The target is a protein from Planctomycetia, annotated as an antibiotic biosynthesis monooxygenase. Its sequence, which may be a single domain, is: MKINRRTLLASGTALAGLSYLGGGLQAGGAETATVPADAIILTAMVKAKTGQEEAVKKALMSMVEPTRQEPGCLCYNLHQSKSAPTNFMFYEQWASKKALDAHGKTPHMKALGGKLKGKTDKGGGVVFYELLE

The binding site spans helices, strands and loops, with hydrophobic patches bordered by lysines. The starting binder is an 89-residue miniprotein: QPEYPSYLLFMLAMQADMFMDDIEEEIERARSGRGRRPSRSRRRRNLQQFDRFKRRLERLAVGLDAEMQKEYERFIARLEKVEEEYEKQ

The two are predicted to dock like this:
């Protein structure tokens, strides 16, 4: 099987949009070369309970591709702390408040709650940032 | 700022869910005889936290569609049930 998700993504809406802009497909991945000045920038931290790191990692990984396909998702990168492997962090950029709010209503966001139930610990949270340069 | 209430509501509900898990574990320990009892100050802080979650969730739960409204009401019912069980300690 098959044509992987990368090929499907490249043949789908992302390629059509990039063709119209005349930009290079080297923008590949989920990141663009520039960040709009009014982008909403945040980090979302999730702390796994000790012993639940792999289950939490798998649950959080399932968010990456569906979220990157959302309208207005400019960046959505998952990280795991090297020194504290229970700590995971999404770095996110969103084009508008409407886009971020819609993200909160998605089926994959609702599914994430169930996947994380009983597996996370205190110390997570969301921090919003202002771009300074 | 509640400029993305659905996103913030989801994130807050996750925090409240983790808090309820901690409370349910504390109740289970007390019921099984393994736990010592919380100090009066810890008990007061926990009861205040239930109130804080309820107020914050209510402020964010505005303009929900029918599906989200139903999920919210179910979540609040659970939160109140866990609070009631904790008050019996």
């Amino acid at each position: 099987m098959k044509i992987n998700r990368r090929t499907l993504l490249a043949s789908g809406t992302a390629l059509a949009g990039l063709s119209y802009l005349g930009g290079g497909l080297q923008a590949g991945g989920a990141e663009t070369a520039t960040v709009p000045a009014d982008a909403i920038i945040l980090t979302a931290m999730v702390k796994a309970k000790t012993g639940q790191e792999e289950a939490v990692k798998k649950a959080l990984m399932s968010m990456v591709e569906p979220t990157r396909q959302e309208p207005g998702c400019l960046c959505y990168n998952l990280h795991q702390s090297k020194s504290a492997p229970t700590n995971f962090m999404f770095y996110e950029q969103w084009a508008s408040k409407k886009a971020l709010d819609a993200h909160g209503k998605t089926p994959h966001m609702k599914a994430l709650g169930g996947k994380l139930k009983g597996k996370t610990d205190k110390g997570g949270g969301v921090v919003f940032y202002e771009l300074l340069e | 700022q509640p400029e993305y209430p659905s996103y913030l509501l989801f994130m807050l509900a996750m925090q409240a869910d983790m808090f309820m898990d901690d409370i349910e574990e504390e109740i289970e320990r007390a019921r099984s005889g393994r736990g010592r009892r919380p100090s009066r100050s810890r008990r007061r802080r926990n009861l205040q936290q239930f109130d804080r979650f309820k107020r914050r969730l209510e402020r964010l739960a505005v303009g929900l569609d029918a599906e989200m409204q139903k999920e919210y009401e179910r979540f609040i019912a659970r939160l109140e049930k866990v609070e009631e069980e904790y008050e019996k300690q």

All structures and binding changes here are computed, with no measurement to confirm them. Each step substitutes residues in the working design, the best binder so far.

What do Glu3Gln and Pro5Asn do? Binder Glu3 forms a salt bridge with target Lys97, while Pro5 grazes target Asp101.

Prediction: The variant ranks worse and has no reliable pose. Losing the charge pair may contribute.

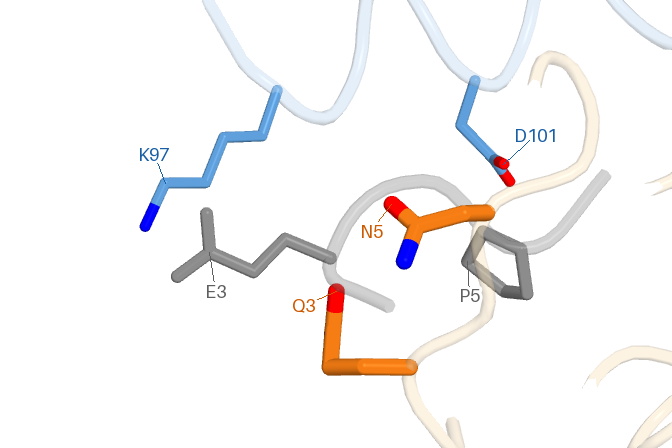
Glu3Gln and Pro5Asn overlaid on the earlier pose near Lys97 and Asp101, with old side chains gray, new ones orange and target residues blue. The close-ups each come from a single predicted structure, whose polar contacts are dashed; the text follows the consensus of the predictions, so the two can differ.

How about Tyr4Ser with Asp21Thr? Tyr4 rests against target Lys97, Leu100, Asp101 and Phe128, and Asp21 pairs with target Lys117.

Prediction: Computed binding goes down, and the pose is uncertain. Serine probably cannot cover the surface that the ring does.

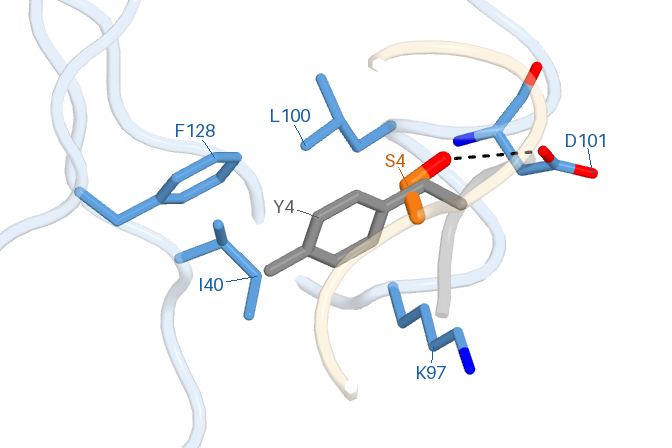
Tyr4Ser near target Lys97, Leu100 and Phe128.

What follows from Phe10Trp and Arg78Glu? Phe10 contacts target Met109, and Arg78 sits near the like-charged target Lys117.

Prediction: The pair is predicted to impair binding, with no dependable pose. Tryptophan's bulk may outweigh any relief of repulsion.

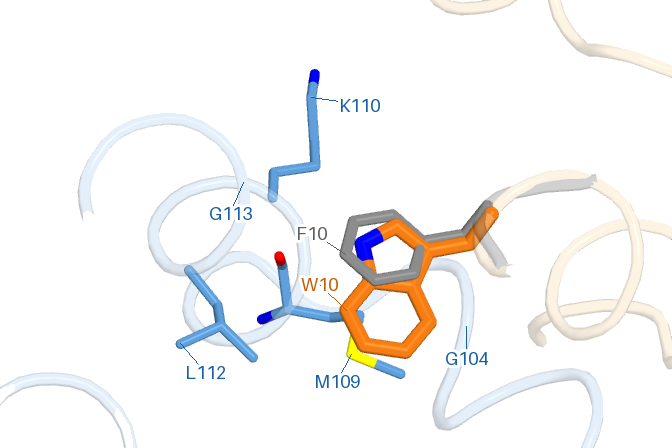
Phe10Trp overlaid on the earlier pose near target Met109 and Leu112.

And Tyr4Pro with Arg34Glu? Tyr4 has its broad contact around target Leu100 and Phe128, while Arg34, in a loop, makes no lasting contact.

Prediction: Predicted binding is weaker, and the binder's placement is unclear. The missing aromatic ring is again the likelier cause.

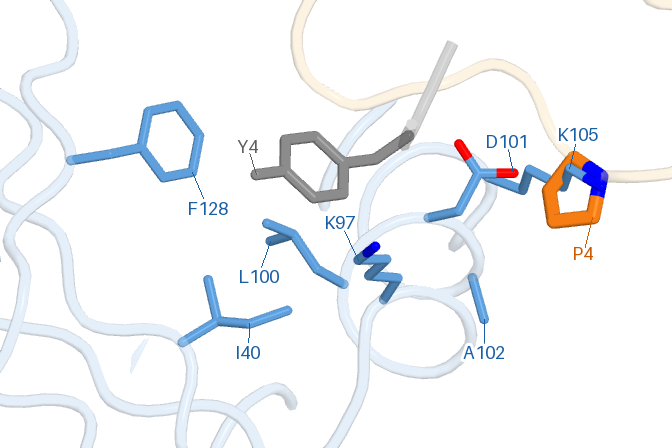
Tyr4Pro overlaid on the earlier pose near target Leu100 and Phe128.

What if Asp21Thr comes with Arg56Leu? Asp21 has its salt bridge to target Lys117, and Arg56, in helix 2, has no steady partner.

Prediction: This ranks better and becomes the working design. Thr21 only brushes Lys117, Leu56 stays off the target, and binder Phe10 gains target Leu112. The salt bridge seems dispensable, which points to Tyr4Ser in the earlier loss.

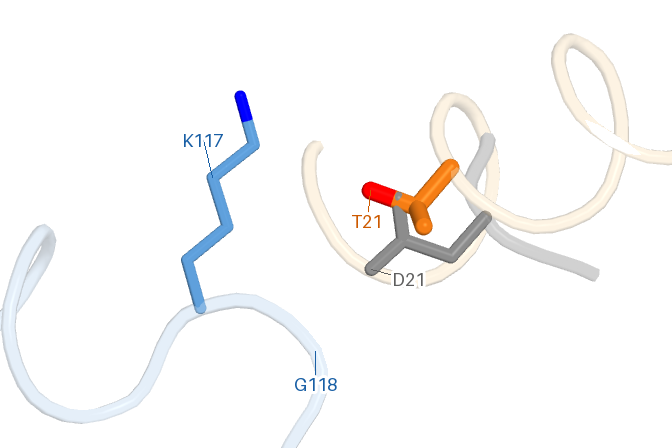
Asp21Thr near target Lys117 and Gly118.

How do Glu3Lys and Phe10Leu fare? Glu3 pairs with target Lys97, and Phe10 lies against target Met109 and Leu112.

Prediction: Computed binding drops sharply, leaving no trustworthy pose. Lys3 would face another positive charge, though leucine may also fit poorly.

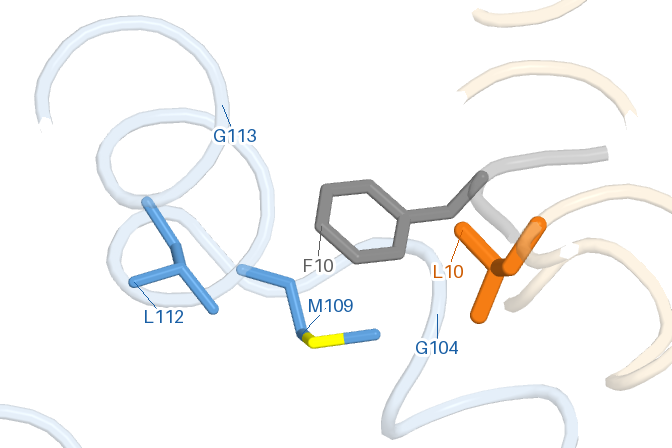
Phe10Leu overlaid on the earlier pose near target Met109 and Leu112.

What about Ser6Asp and Phe10Tyr? Ser6 hydrogen-bonds to target Asp101 and touches target Lys105, while Phe10 meets the same hydrophobic pair.

Prediction: The variant ranks far worse, without a settled pose. Aspartate may repel Asp101, and tyrosine brings a hydroxyl to a greasy patch.

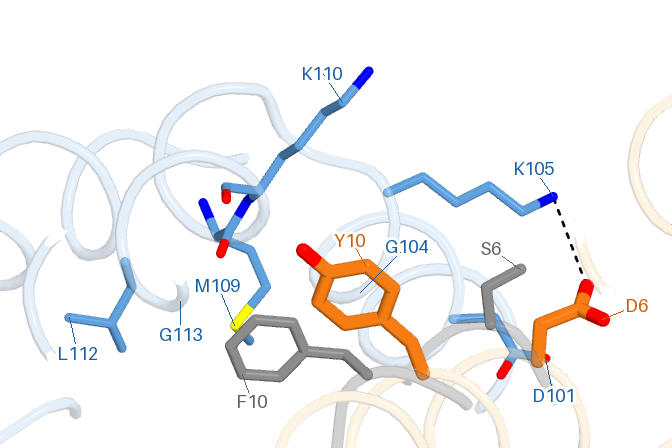
Ser6Asp and Phe10Tyr near target Asp101, Lys105 and Met109.

What happens with Ser6Arg and Glu71Phe? Ser6 bonds to target Asp101, and Glu71, in helix 3, forms a salt bridge with target Lys110.

Prediction: These are predicted to diminish binding greatly, and no clear pose emerges. Crowding at position 6 or the lost bridge could be responsible.

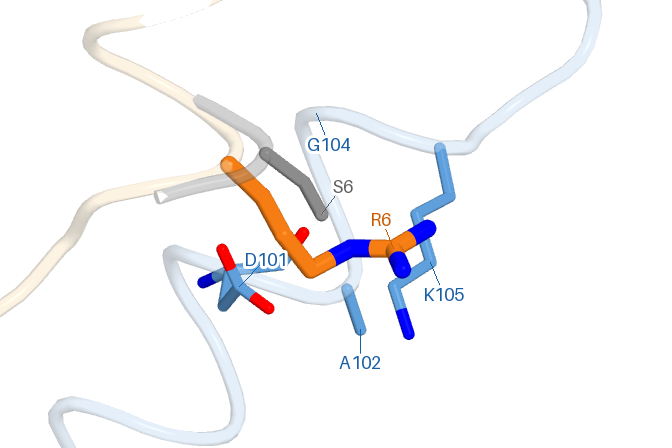
Ser6Arg overlaid on the earlier pose near target Asp101 and Lys105.

Where do Met18Ala and Gln48Ala lead? Met18 leans on target loop residues Thr120 and Asp121, while Gln48 has no regular contact.

Prediction: Predicted binding is much stronger, and both substitutions carry forward. Ala18 keeps Asp121, and Ala48 remains uninvolved. Binder Ser6, Met14 and Asp17 gain packing against target Gly104, Val46 and Lys117, respectively. A smaller residue 18 may let helix 1 settle closer.

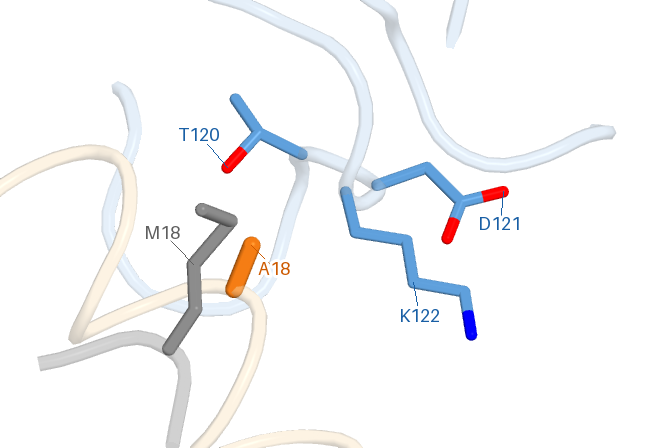
Met18Ala near target Thr120, Asp121 and Lys122.

What comes of Gln15Met and Glu25Ala? Gln15 touches target Gly124, and Glu25 forms a salt bridge with target Lys49.

Prediction: The result ranks far worse. Met15 hardly reaches Gly124, Ala25 loses contact, and binder Asp65 loses its bridge to target Lys105. The missing charge pairs plausibly matter.

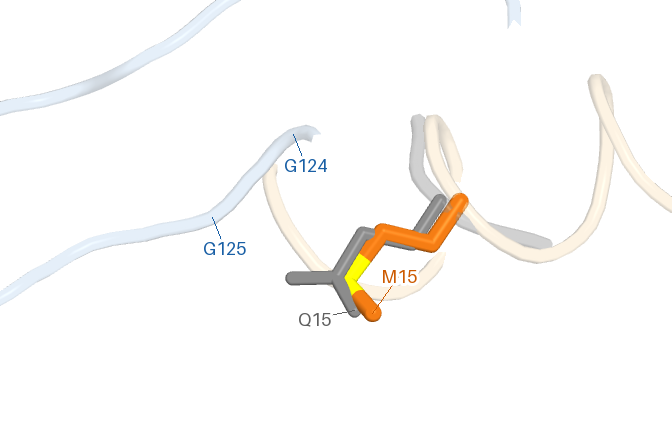
Gln15Met near target Gly124 and Gly125.

How do Asp17Trp and Met68Gly play out? Asp17 contacts target Lys117 and hydrogen-bonds to the backbone of target Gly118, while Met68 rests on target Lys105.

Prediction: Computed binding falls steeply, with the pose unresolved. Tryptophan cannot accept aspartate's hydrogen bond, and glycine may loosen helix 3.

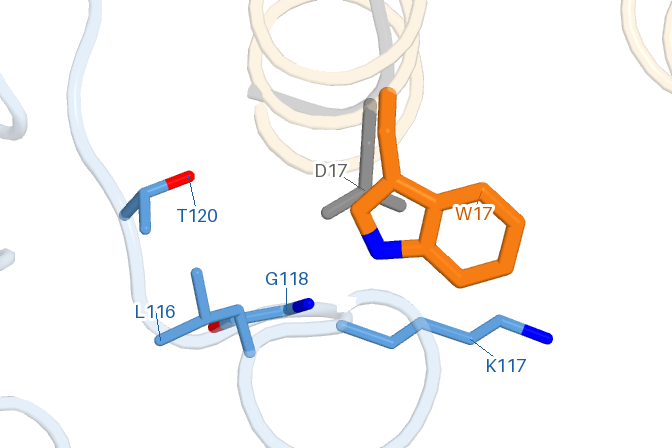
Asp17Trp overlaid on the earlier pose near target Lys117 and Gly118.

What about Phe10Val with Met14Ile? Phe10 now touches target Gly104, Met109 and Lys110, and Met14 touches target Val46 and Leu116.

Prediction: The pair is predicted to improve binding and joins the working design. Val10 keeps Met109, and Ile14 meets Leu112 and Leu116. Binder Tyr4, Ala18 and Asp22 gain target Ile40, Thr120 and Lys122, respectively, although Ser6 loses a hydrogen bond and Asp22 a salt bridge. The two branched side chains, a helical turn apart, may fit this patch well together.

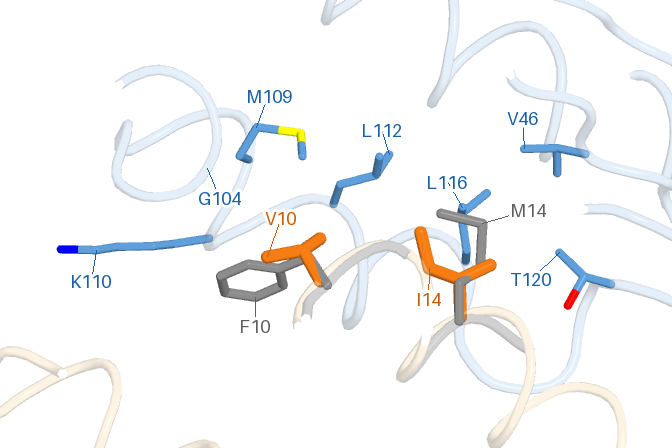
Met14Ile and Phe10Val near target Met109, Leu112 and Leu116.

What do Ser6Lys and Glu25Trp bring? Ser6 sits against target Gly104 and Lys105, its backbone bonded to target Asp101, while Glu25 pairs with target Lys49.

Prediction: Predicted binding is much weaker. Lys6 gains a salt bridge to Asp101, but Trp25 makes no steady contact and binder Asp22 loses target Lys122. The new bridge apparently does not compensate.

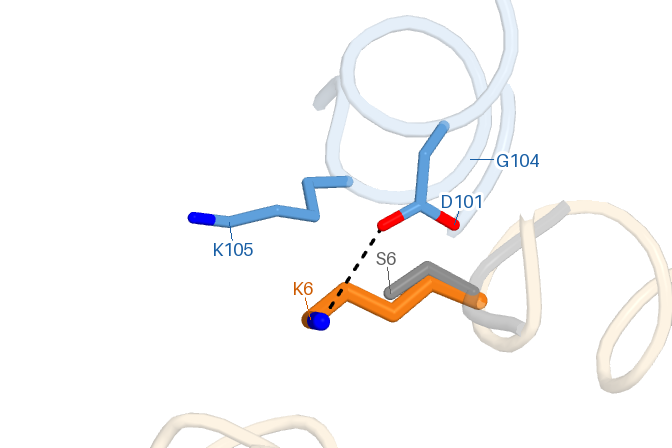
Ser6Lys near target Asp101, Gly104 and Lys105.

How does the binder take Leu8Phe and Met68Phe? Leu8 contacts target Phe128, and Met68 lies along target Lys105 and Lys110.

Prediction: It ranks far worse. Both rings keep those partners, but binder Tyr4, Tyr7 and Asp22 lose target Ile40, Leu42 and Lys122, respectively. Extra bulk may push the neighbouring contacts apart.

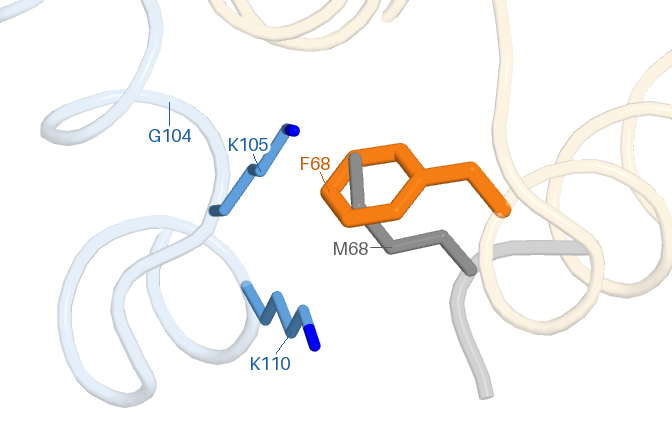
Met68Phe near target Lys105 and Lys110.

And Ile14Ser with Met68Leu? Ile14 nestles against target Leu112 and Leu116, while Met68 spans target Lys105 and Lys110.

Prediction: Computed binding goes down substantially. Ser14 loses contact, Leu68 just skims Lys105, and binder Pro5, Ser6 and Gln15 also shed contacts. Reduced hydrophobic packing is a likely cause.

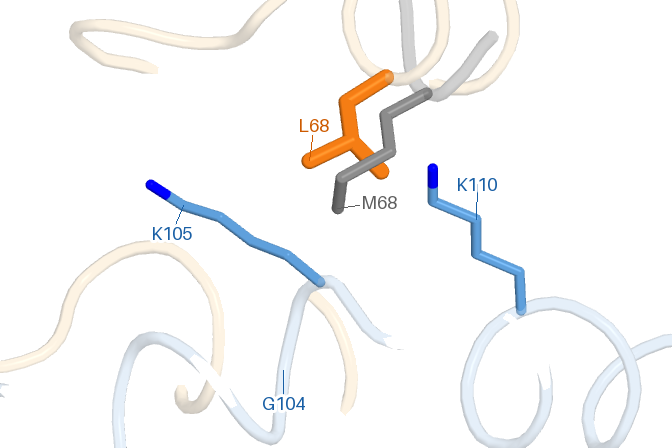
Met68Leu near target Lys105 and Lys110.

What is the effect of Glu3Arg and Tyr4His? Glu3 pairs with target Lys97, and Tyr4 covers target Ile40, Lys97, Leu100, Asp101 and Phe128.

Prediction: They are predicted to impair binding severely. The pose shifts, Arg3 puts positive charge beside Lys97, and His4 misses Ile40 and Asp101. Repulsion and the smaller ring could both contribute.

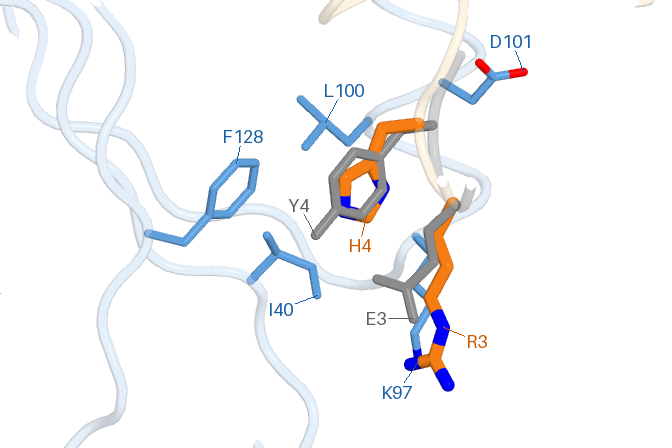
Tyr4His and Glu3Arg near target Lys97, Leu100 and Phe128.

What of Gln15Glu and Ile76Met? Gln15 touches target Gly124, whereas Ile76 has no persistent contact.

Prediction: Computed binding is essentially unchanged, so the working design stays. Glu15 adds target Gly125, and Met76 remains off the interface. Position 15 seems to tolerate either an amide or an acid.

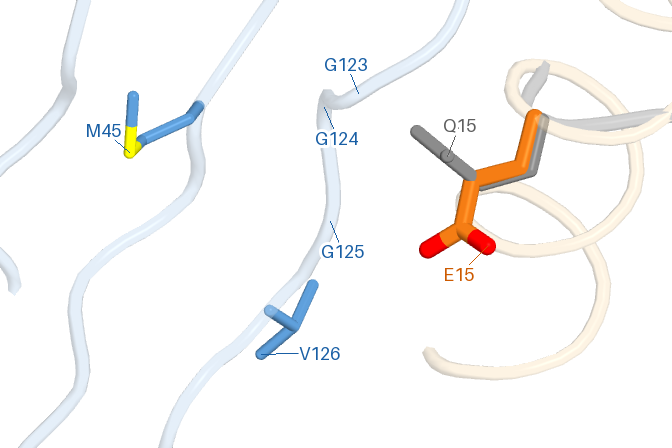
Gln15Glu near target Gly124 and Gly125.

How do Glu3Ala and Ala18His turn out? Glu3 bridges to target Lys97, and Ala18 fits against target Thr120, Asp121 and Lys122.

Prediction: The variant ranks far worse. Ala3 touches Lys97 without a salt bridge, while His18 hydrogen-bonds to the backbone of Thr120 and Lys122. Other polar contacts appear, but binder Pro5, Gln15 and Asp22 lose packing. The lost charge or added bulk may outweigh the new bonds.

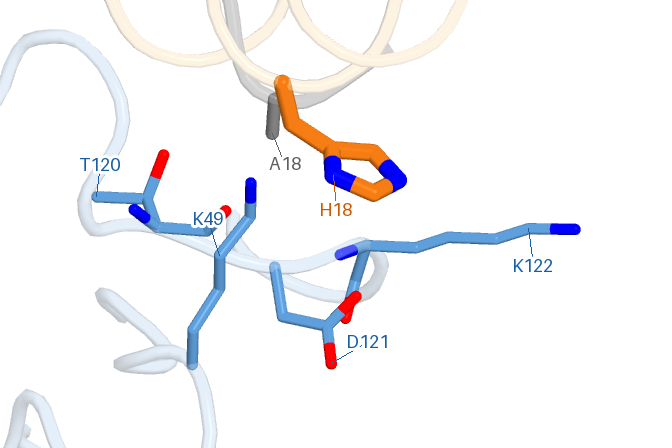
Ala18His near target Thr120, Asp121 and Lys122.

The best design overall carries Phe10Val, Met14Ile, Met18Ala, Asp21Thr, Gln48Ala and Arg56Leu. It ranks far better than the start, with a confidently modelled interface: QPEYPSYLLVMLAIQADAFMTDIEEEIERARSGRGRRPSRSRRRRNLAQFDRFKRLLERLAVGLDAEMQKEYERFIARLEKVEEEYEKQ

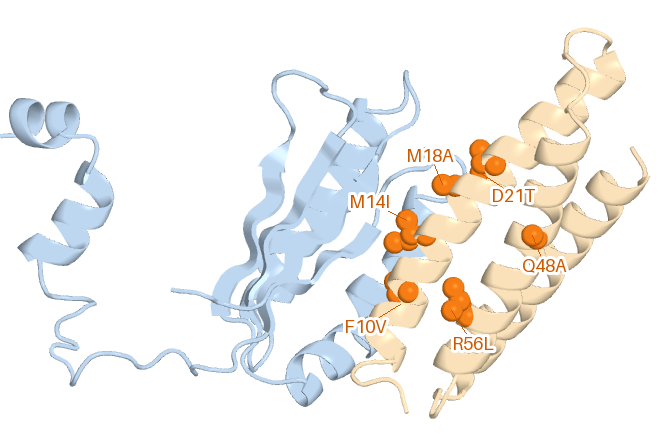
The final complex, with the target pale blue, the binder pale orange and substituted side chains as orange spheres.

What does this target want? Substitutions came in pairs, so individual roles remain inferences, but the predictions favor a close-fitting helix 1 with an aromatic anchor just before it. Binder Tyr4 covers target Ile40, Leu100 and Phe128. Binder Tyr7, Leu8 and Met11 extend the hydrophobic face, though positions 7 and 11 were never varied. Val10 and Ile14 together suit target Met109, Leu112 and Leu116. Small residues appear best at binder positions 6 and 18, and flexible methionine at 68.

Around this core, the predictions favor acidic binder residues facing target lysines: Glu3 at Lys97, Glu25 at Lys49 and Asp17 beside Lys117. The modelled interface also pairs binder Asp22 with target Lys122, and binder Asp65 and Glu67 with target Lys110. The predictions argue against removing the acid at 3 or 25, replacing Tyr4, making position 14 polar, or adding bulk at 6, 8 or 18, even when it offers a new polar bond.